The target is YOR238W, an uncharacterized protein from Saccharomyces cerevisiae.

Target sequence: MDEKVELILVPCHSIWKSSSHPSDNSVNLGQLPEYWHLAPFQYEGNDHLAFIKHGLTAIKLLLQRFDTATVIFSGSQTKKEAGAISEAQSYYFLFEKLIRYVMSNDNIDVPNFDNELRLLLKEVKNLLSSQNVNVDELFYGGSITTEEFSLDSFDNLIYSIYRFEEVNKKFPQKITIIGFAFKMPRFISCHAKAIDYPQSNITYIGIDPKPANYNQTQLSKYYDDLVQMEDKNALSLFSSDWYATKDRLLTKKRSRNPFNRTAPYAQNIFCKENGKRIEGIEDDEEYFETKIKCKMPWSSPRQ

The binder is a 117-residue nanobody, starting as: QLQLVESGGGLVQAGGSLRLSCTASGSDYAMGWFRQGPGKEREFVASISWSGGSTYYADSVKGRFTISRDNAKNTLYLQMNSLKSEDTAVYYCAAGEWYSDLSYDYWGKGTRVTVSS

Predicted structure:
Amino acid sequence: MDEKVELILVPCHSIWKSSSHPSDNSVNLGQLPEYWHLAPFQYEGNDHLAFIKHGLTAIKLLLQRFDTATVIFSGSQTKKEAGAISEAQSYYFLFEKLIRYVMSNDNIDVPNFDNELRLLLKEVKNLLSSQNVNVDELFYGGSITTEEFSLDSFDNLIYSIYRFEEVNKKFPQKITIIGFAFKMPRFISCHAKAIDYPQSNITYIGIDPKPANYNQTQLSKYYDDLVQMEDKNALSLFSSDWYATKDRLLTKKRSRNPFNRTAPYAQNIFCKENGKRIEGIEDDEEYFETKIKCKMPWSSPRQ
Amino acid sequence: QLQLVESGGGLVQAGGSLRLSCTASGSDYAMGWFRQGPGKEREFVASISWSGGSTYYADSVKGRFTISRDNAKNTLYLQMNSLKSEDTAVYYCAAGEWYSDLSYDYWGKGTRVTVSS
Repeated sequence: MDEKVELILVPCHSIWKSSSHPSDNSVNLGQLPEYWHLAPFQYEGNDHLAFIKHGLTAIKLLLQRFDTATVIFSGSQTKKEAGAISEAQSYYFLFEKLIRYVMSNDNIDVPNFDNELRLLLKEVKNLLSSQNVNVDELFYGGSITTEEFSLDSFDNLIYSIYRFEEVNKKFPQKITIIGFAFKMPRFISCHAKAIDYPQSNITYIGIDPKPANYNQTQLSKYYDDLVQMEDKNALSLFSSDWYATKDRLLTKKRSRNPFNRTAPYAQNIFCKENGKRIEGIEDDEEYFETKIKCKMPWSSPRQ
Repeated sequence: QLQLVESGGGLVQAGGSLRLSCTASGSDYAMGWFRQGPGKEREFVASISWSGGSTYYADSVKGRFTISRDNAKNTLYLQMNSLKSEDTAVYYCAAGEWYSDLSYDYWGKGTRVTVSS
């Protein structure tokens, strides 16, 4: 009997348009930006290809750790124009389609995938074939699932921990997060610490966006801008609002919930009994010391 | 809440030019233009980084359209030259905080551009 001990977490960043119909003979595998509900800043770096790299990396790790890991795609119904579909569910649909595509086709050179993504897809296909993977078991057997209520990166971590427990009846002993490399500090230095998750038990695999046809000077400028804006718009804000319960982070969280979703994770200390989120924590350090430190199911023993 | 107000749309002859503007109520956003033609899905036109240092264009408008911004005025521009009938659309201004968290954006009401032959 397999015991699931590792959460492989994929924070989601957009909604794939499964119903988009190419005007040519091609198949929608998420390879074009118009197949996604992208924000203006997600075009320059071909962010949609990074989303696919994140999910395929998660599936690759799962295939190597099948007996002990669960993949969770995490993201809510964040776009009114997309309707009542979450980012996480759209990723789940896309990756099932993509895996079935590679199992059904000898030639898997998908137009508009970049070289890194094409190589990753070939690695995944080789693992699927060499292990004789049953795709129905992979997707329907409980090894890949969704977390659909997260409205920010703090939620991605804490809600996916509770989702993992909901599915596997135990909290994860190890977490691997697969996301943008420039976001690693907010997950490791802010979120994991804020919930008292042991640093030795959490790993971050970073894959950044990649602009096409940039020279080295343009690339350096692009990545410098990413880091600067990450610090300004997220990392520094979370450093002074650990749980995203006030001010700018709370306002942004609320704006991402156009369908008024309420998370169902009954054991989650950051939700009230009625499912509403805790808001307005005035002193985050005091809250951590009195409510969180050494008190979470995943906390290390004191001293 | 960020507010976006587009202006500058109108009727123009094929081959002509038009300049769209979008005034934002705040700063520090990546901004872009999208459009929706008759019977079509909304499509990307162009984007510009918050600093104005990087621009990106859809293939259908490269060489004809120029996106720019004036951060002192919180205003985004789209210069549209060599207009074609297929450029007829409602043009939307959009803004998003650069990688602050889950993808979301703010949208204007749109401004109509009609290109007559």

The site is largely helical, with target Pro40, Phe41, Tyr43 and Met229 offering nonpolar surface among charged residues such as Glu44, Lys232 and Lys252. Numbering runs sequentially along each chain and follows no antibody scheme. All structures and outcomes come from comparing computed complexes, and none is measured.

## Step 1: Ser100Gly

Binder Ser100, in the third binding loop (CDR3), grazes target Arg186. With Ser100Gly, predicted binding comes out about equal to that of the starting design. Glycine brushes target Arg256 instead, and the hydroxyl seems dispensable in this setting. The swap is not kept.

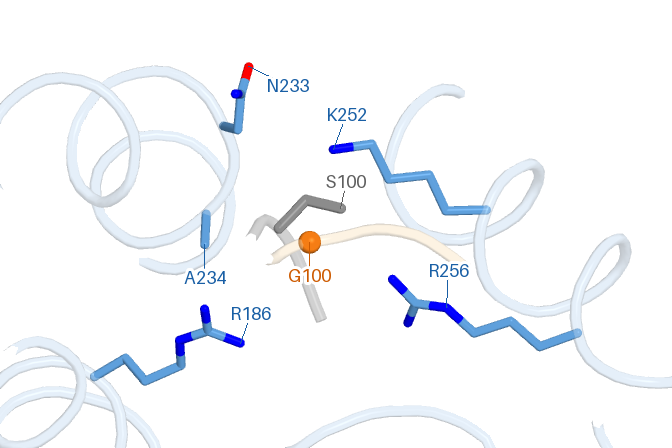
Ser100Gly, with the old side chain gray, the new residue orange, and target residues including Arg186 and Arg256 blue. Throughout, dashed lines are the polar contacts of just the one model drawn; the text goes by what most predictions agree on, which may be fewer bonds.

## Step 2: Gly26Thr

Binder Gly26, in CDR1, has no lasting contact with the target. The Gly26Thr variant is predicted to bind slightly worse than the working design and is dropped. Threonine finds no partner either, although packing appears elsewhere, as between binder Trp50 and target Gln228. The contacts do not explain the loss.

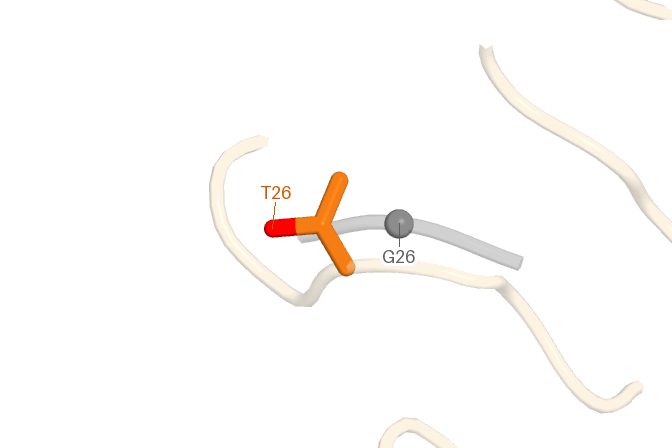
Gly26Thr, with no target residue near enough to draw.

## Step 3: Trp98Leu

Binder Trp98, in CDR3, rests against target Phe41, Leu226 and Met229 and has a backbone hydrogen bond to Asn233. With Trp98Leu, affinity is expected to stay put. Leucine still covers target Phe41 and Met229, while binder Asp28 gains a salt bridge to target Arg248. The large indole appears replaceable, but the working design keeps it.

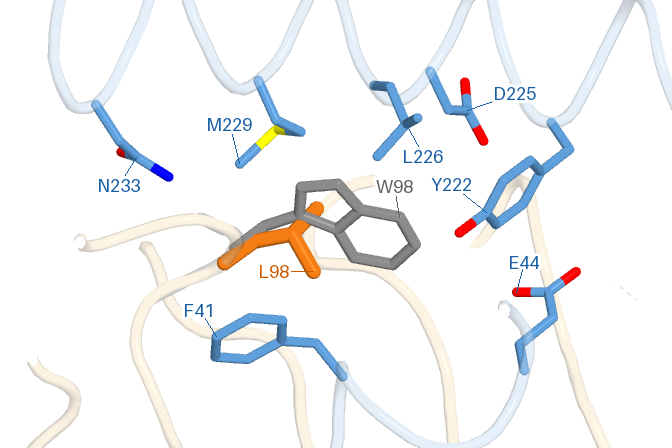
Trp98Leu beside target Phe41, Leu226, Met229 and Asn233.

## Step 4: Gly96Thr

Binder Gly96, early in CDR3, only skims target Pro40 and Phe41. According to the prediction, Gly96Thr makes the binder slightly better at holding the target. Threonine settles against target Ala39 and Phe41, probably filling space that glycine leaves empty. The swap enters the working design.

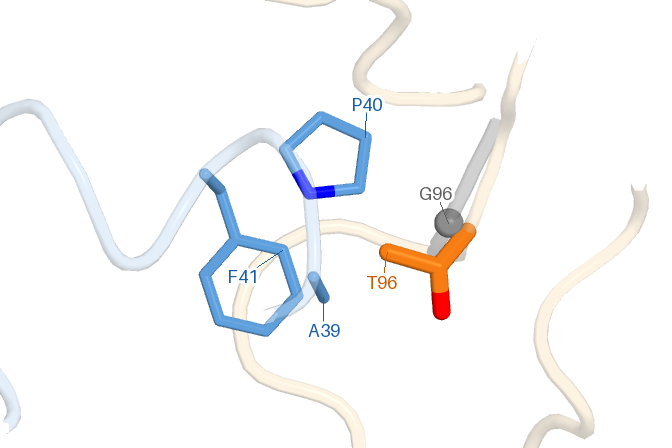
Gly96Thr beside target Ala39, Pro40 and Phe41.

## Step 5: Ser54Thr/Thr96Gly

Binder Ser54, in CDR2, lightly touches target Glu44, and binder Thr96 lies against target Ala39 and Phe41. Per the model, binding after Ser54Thr/Thr96Gly moves downward. Thr54 meets target Glu44 and Tyr214, but Gly96 hardly reaches target Phe41. Lost packing at 96 may contribute, though the two effects are not separated. Neither swap is kept.

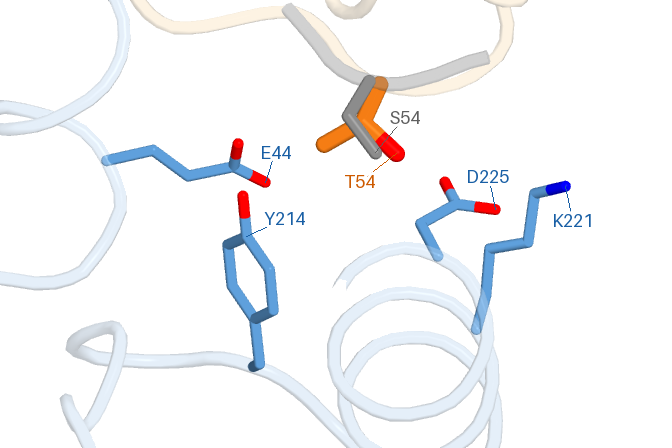
Ser54Thr beside target Glu44, Tyr214, Lys221 and Asp225.

## Step 6: Thr96Gly/Tyr106Ser

The swaps replace binder Thr96, on target Ala39 and Phe41, and binder Tyr106, which ends CDR3 without a steady partner. Predicted binding goes down slightly, and the pair is dropped. Ser106 is also unengaged, while Gly96 keeps only a faint touch on target Phe41, again suggesting that a side chain at 96 is useful.

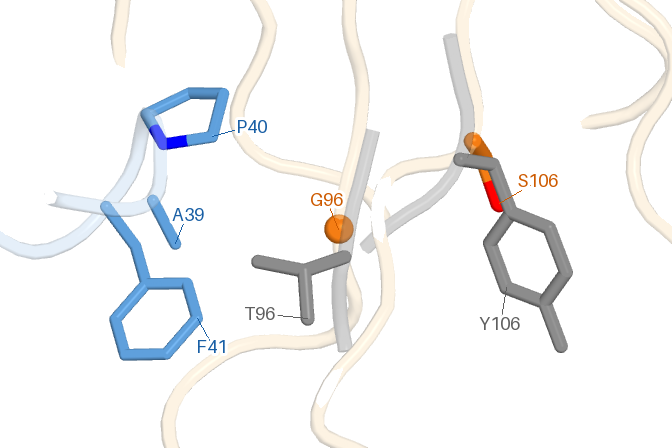
Thr96Gly/Tyr106Ser with target Ala39, Pro40 and Phe41.

## Step 7: Gly26Arg/Thr96Gly

Binder Gly26 has no stable contact, while Thr96 leans on target Ala39 and Phe41. With Gly26Arg/Thr96Gly, computed binding comes out weaker than for the working design, which stands. The packing at 96 fades, binder Ser47 loses its hold on target Pro40, and the new arginine lies near target Arg248. Repulsion between these positive charges may add to the cost.

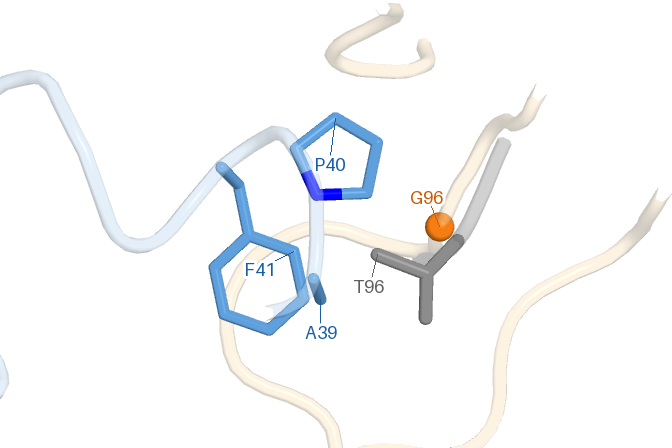
Thr96Gly beside target Ala39, Pro40 and Phe41.

## Step 8: Ser47Tyr/Ser54Arg/Thr96Ser/Leu102Thr

Binder Ser47, at the edge of CDR2, touches target Pro40 and hydrogen-bonds to its backbone. Of the other swapped residues, Ser54 grazes target Glu44, Thr96 meets target Ala39 and Phe41, and Leu102 rests on target Asp152. This variant is predicted to bind better and becomes the working design.

Tyr47 spreads across target Pro40, Phe41 and Glu44. Arg54 lies along target Tyr222 and forms salt bridges with Glu44 and Asp225. Ser96 retains contact with target Phe41, and Thr102 just reaches target Arg256. A broad ring on nonpolar surface and a cation between two acids are plausible gains, but no single swap can take the credit.

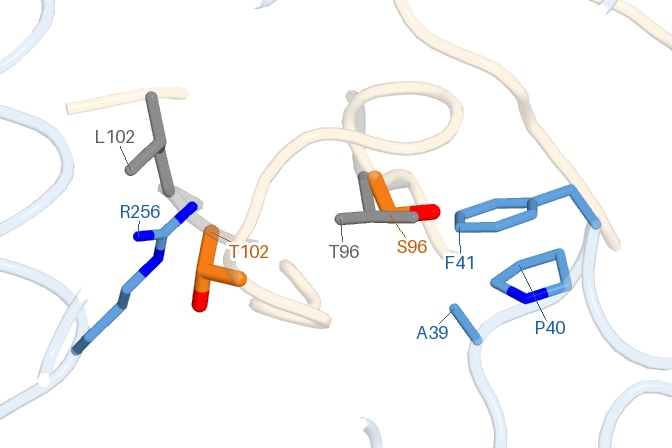
Leu102Thr and Thr96Ser, with the old binder laid onto the new pose, near target Ala39, Pro40, Phe41 and Arg256.

## Step 9: Trp98Pro/Ser100Gln

Binder Trp98 now contacts target Phe41, Tyr222, Leu226, Met229 and Asn233, and binder Ser100 hydrogen-bonds to target Lys252 and Arg256. After Trp98Pro/Ser100Gln, affinity is expected to stay about the same. Pro98 keeps only target Met229, while Gln100 hydrogen-bonds to target Arg186 and touches Asn233. Gains may offset losses, and the pair is not adopted.

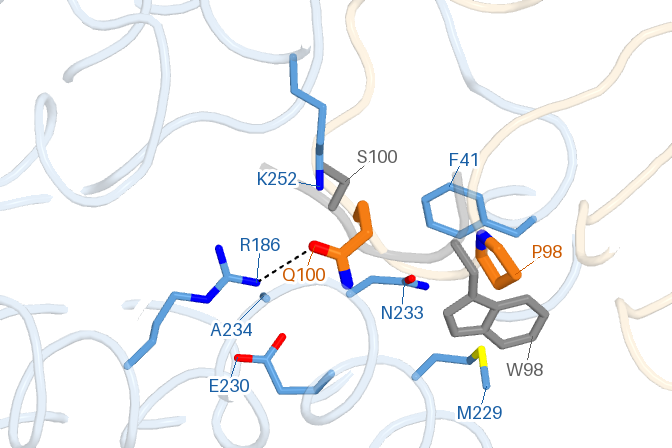
Trp98Pro/Ser100Gln near target Phe41, Arg186, Met229 and Asn233.

## Step 10: Arg54Ser/Ser96Gly/Thr102Leu

In the binder, Arg54 pairs with target Glu44 and Asp225, Ser96 sits on target Phe41, and Thr102 skims target Arg256. Modelled binding after Arg54Ser/Ser96Gly/Thr102Leu moves sharply downward, so the swaps are discarded. Ser54 offers only a hydrogen bond to target Glu44, and Gly96 and Leu102 make no steady contact. The lost salt bridges are a likely, though unisolated, cause. Binder Tyr47 is still present and evidently cannot sustain the earlier gain alone.

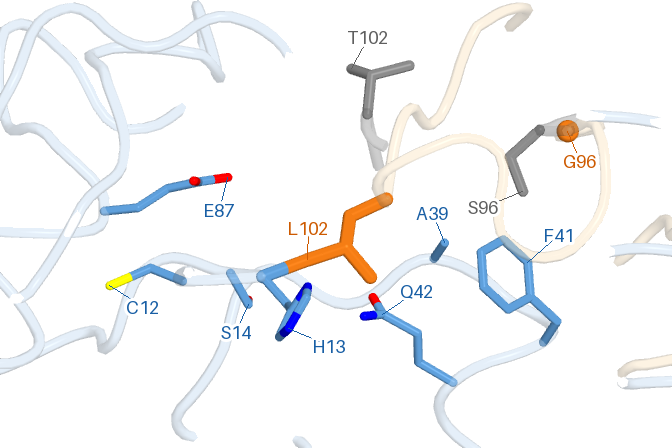
Ser96Gly and Thr102Leu with target His13, Ala39, Phe41 and Gln42.

## Step 11: Trp98Pro/Tyr104Met

Binder Trp98 covers the patch around target Phe41 and Met229, and binder Tyr104, later in CDR3, touches target Ser255. With Trp98Pro/Tyr104Met, predicted binding stays put. Pro98 holds target Phe41, Met229 and Asn233, while Met104 reaches target Lys252, Ser255 and Arg256. Binder Glu97 loses a salt bridge to target Arg248, so the changes may cancel. Neither swap is carried forward.

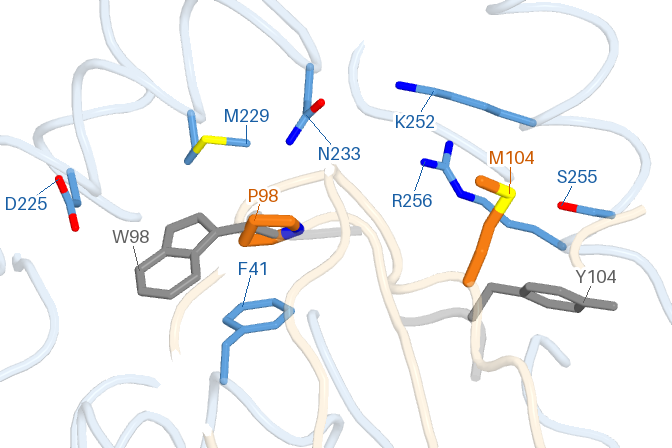
Trp98Pro/Tyr104Met near target Phe41, Met229, Lys252, Ser255 and Arg256.

## Step 12: Trp98Asp

Binder Trp98 still lies against target Phe41, Tyr222, Leu226 and Met229. With Trp98Asp, predicted binding comes out slightly stronger, and the swap is kept. Aspartate touches target Asn233 and takes over the salt bridge to Lys252 from binder Glu97. Binder Tyr99 gains target Met229, and binder Ser100 gains target Phe182 and Lys183. This reshuffling of the loop may matter as much as the charge.

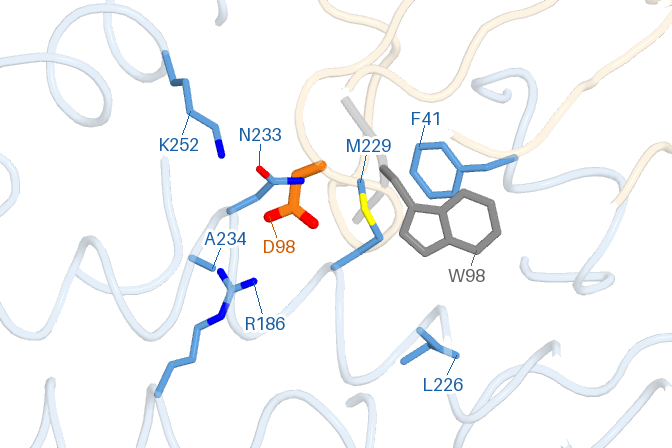
Trp98Asp among target Phe41, Met229, Asn233 and Lys252.

## Step 13: Asp98Pro/Ser103Asp/Tyr106Val

In CDR3, Asp98 pairs with target Lys252, Ser103 touches target Lys79, and Tyr106 has no regular partner. According to the prediction, these swaps make the binder slightly worse at holding the target, and they are dropped. Pro98 meets target Phe41, Met229 and Asn233, but binder Asp103 makes only glancing contacts and Val106 no steady ones. Binder Tyr99 and Ser100 give up their recent gains, which may explain the dip.

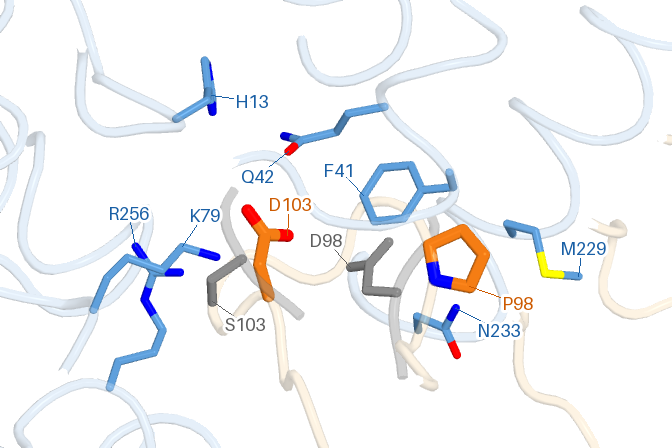
Asp98Pro and Ser103Asp near target His13, Phe41, Lys79 and Met229.

## Step 14: Tyr104Met

Binder Tyr104 now only brushes target Lys79. The Tyr104Met variant is computed to bind slightly worse than the working design and is set aside. Methionine finds target Ala39 and Pro40, but binder Asp98 loses its salt bridge to target Lys252, and binder Ser100 loses target Phe182 and Arg186. Disturbance along the loop seems to outweigh the local gain.

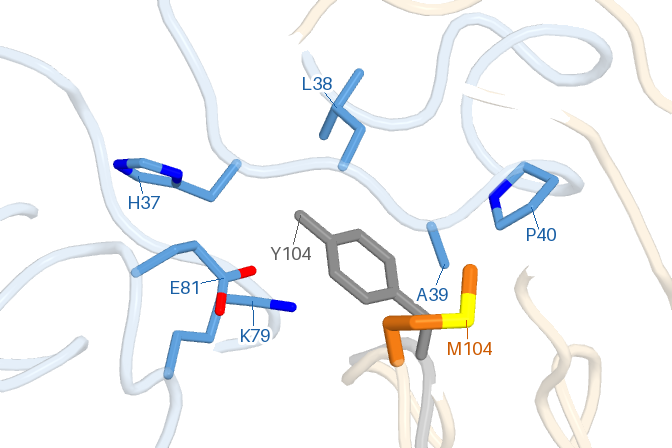
Tyr104Met near target Ala39, Pro40 and Lys79.

## Step 15: Asp98Tyr

Binder Asp98 contacts target Asn233 and Lys252. With Asp98Tyr, affinity is expected to remain about level. Tyrosine takes up target Phe41 and Met229, binder Tyr99 loses both, and the pose shifts. One ring apparently substitutes for the other, and Asp98 stays.

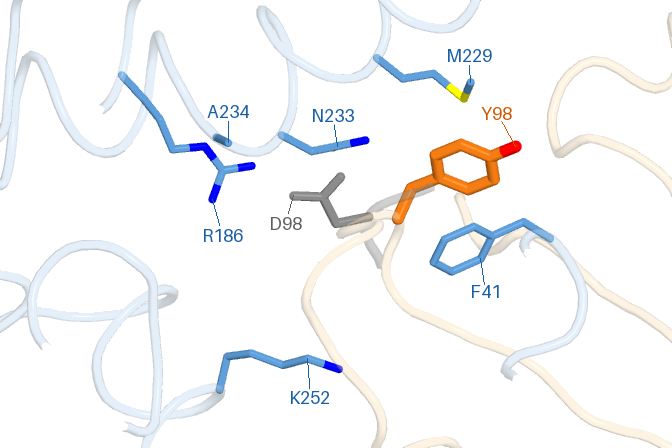
Asp98Tyr among target Phe41, Met229, Asn233 and Lys252.

## The resulting design

The best design is that of step 12, carrying Ser47Tyr/Ser54Arg/Gly96Ser/Trp98Asp/Leu102Thr. It is predicted to bind far better than the start, with moderate confidence in the modelled interface.

Final sequence: QLQLVESGGGLVQAGGSLRLSCTASGSDYAMGWFRQGPGKEREFVAYISWSGGRTYYADSVKGRFTISRDNAKNTLYLQMNSLKSEDTAVYYCAASEDYSDTSYDYWGKGTRVTVSS

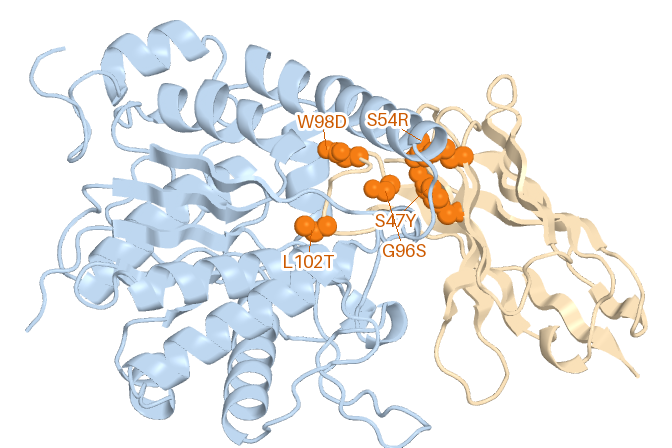
The final complex, with the target pale blue, the binder pale orange, and side chains that differ from the start as orange spheres.

## What this target wants

The predictions favor aromatic cover for the target's nonpolar surface: binder Phe34, Phe44, Tyr47 and Tyr56 around target Pro40, Phe41 and Tyr43, and binder Trp50 and Tyr99 on target Met229. They also favor a long, positive side chain at binder position 54, reaching target Glu44 and Asp225, although the support for Arg54 and Tyr47 comes from grouped swaps. Position 96 does well with a small side chain, threonine or serine, against target Phe41.

Binder acids complement the basic part of the site, with Asp28, Asp98 and Asp101 meeting target Lys232, Lys252 and Arg256, respectively. Position 98 is nonetheless tolerant, with aspartate slightly ahead of tryptophan and level with tyrosine.

The predictions argue against glycine at 96 and, less cleanly, a short neutral residue at 54. Replacing binder Gly26 or placing methionine at 104 brings no predicted benefit, and any new CDR3 contact is worth checking against what its neighbors lose.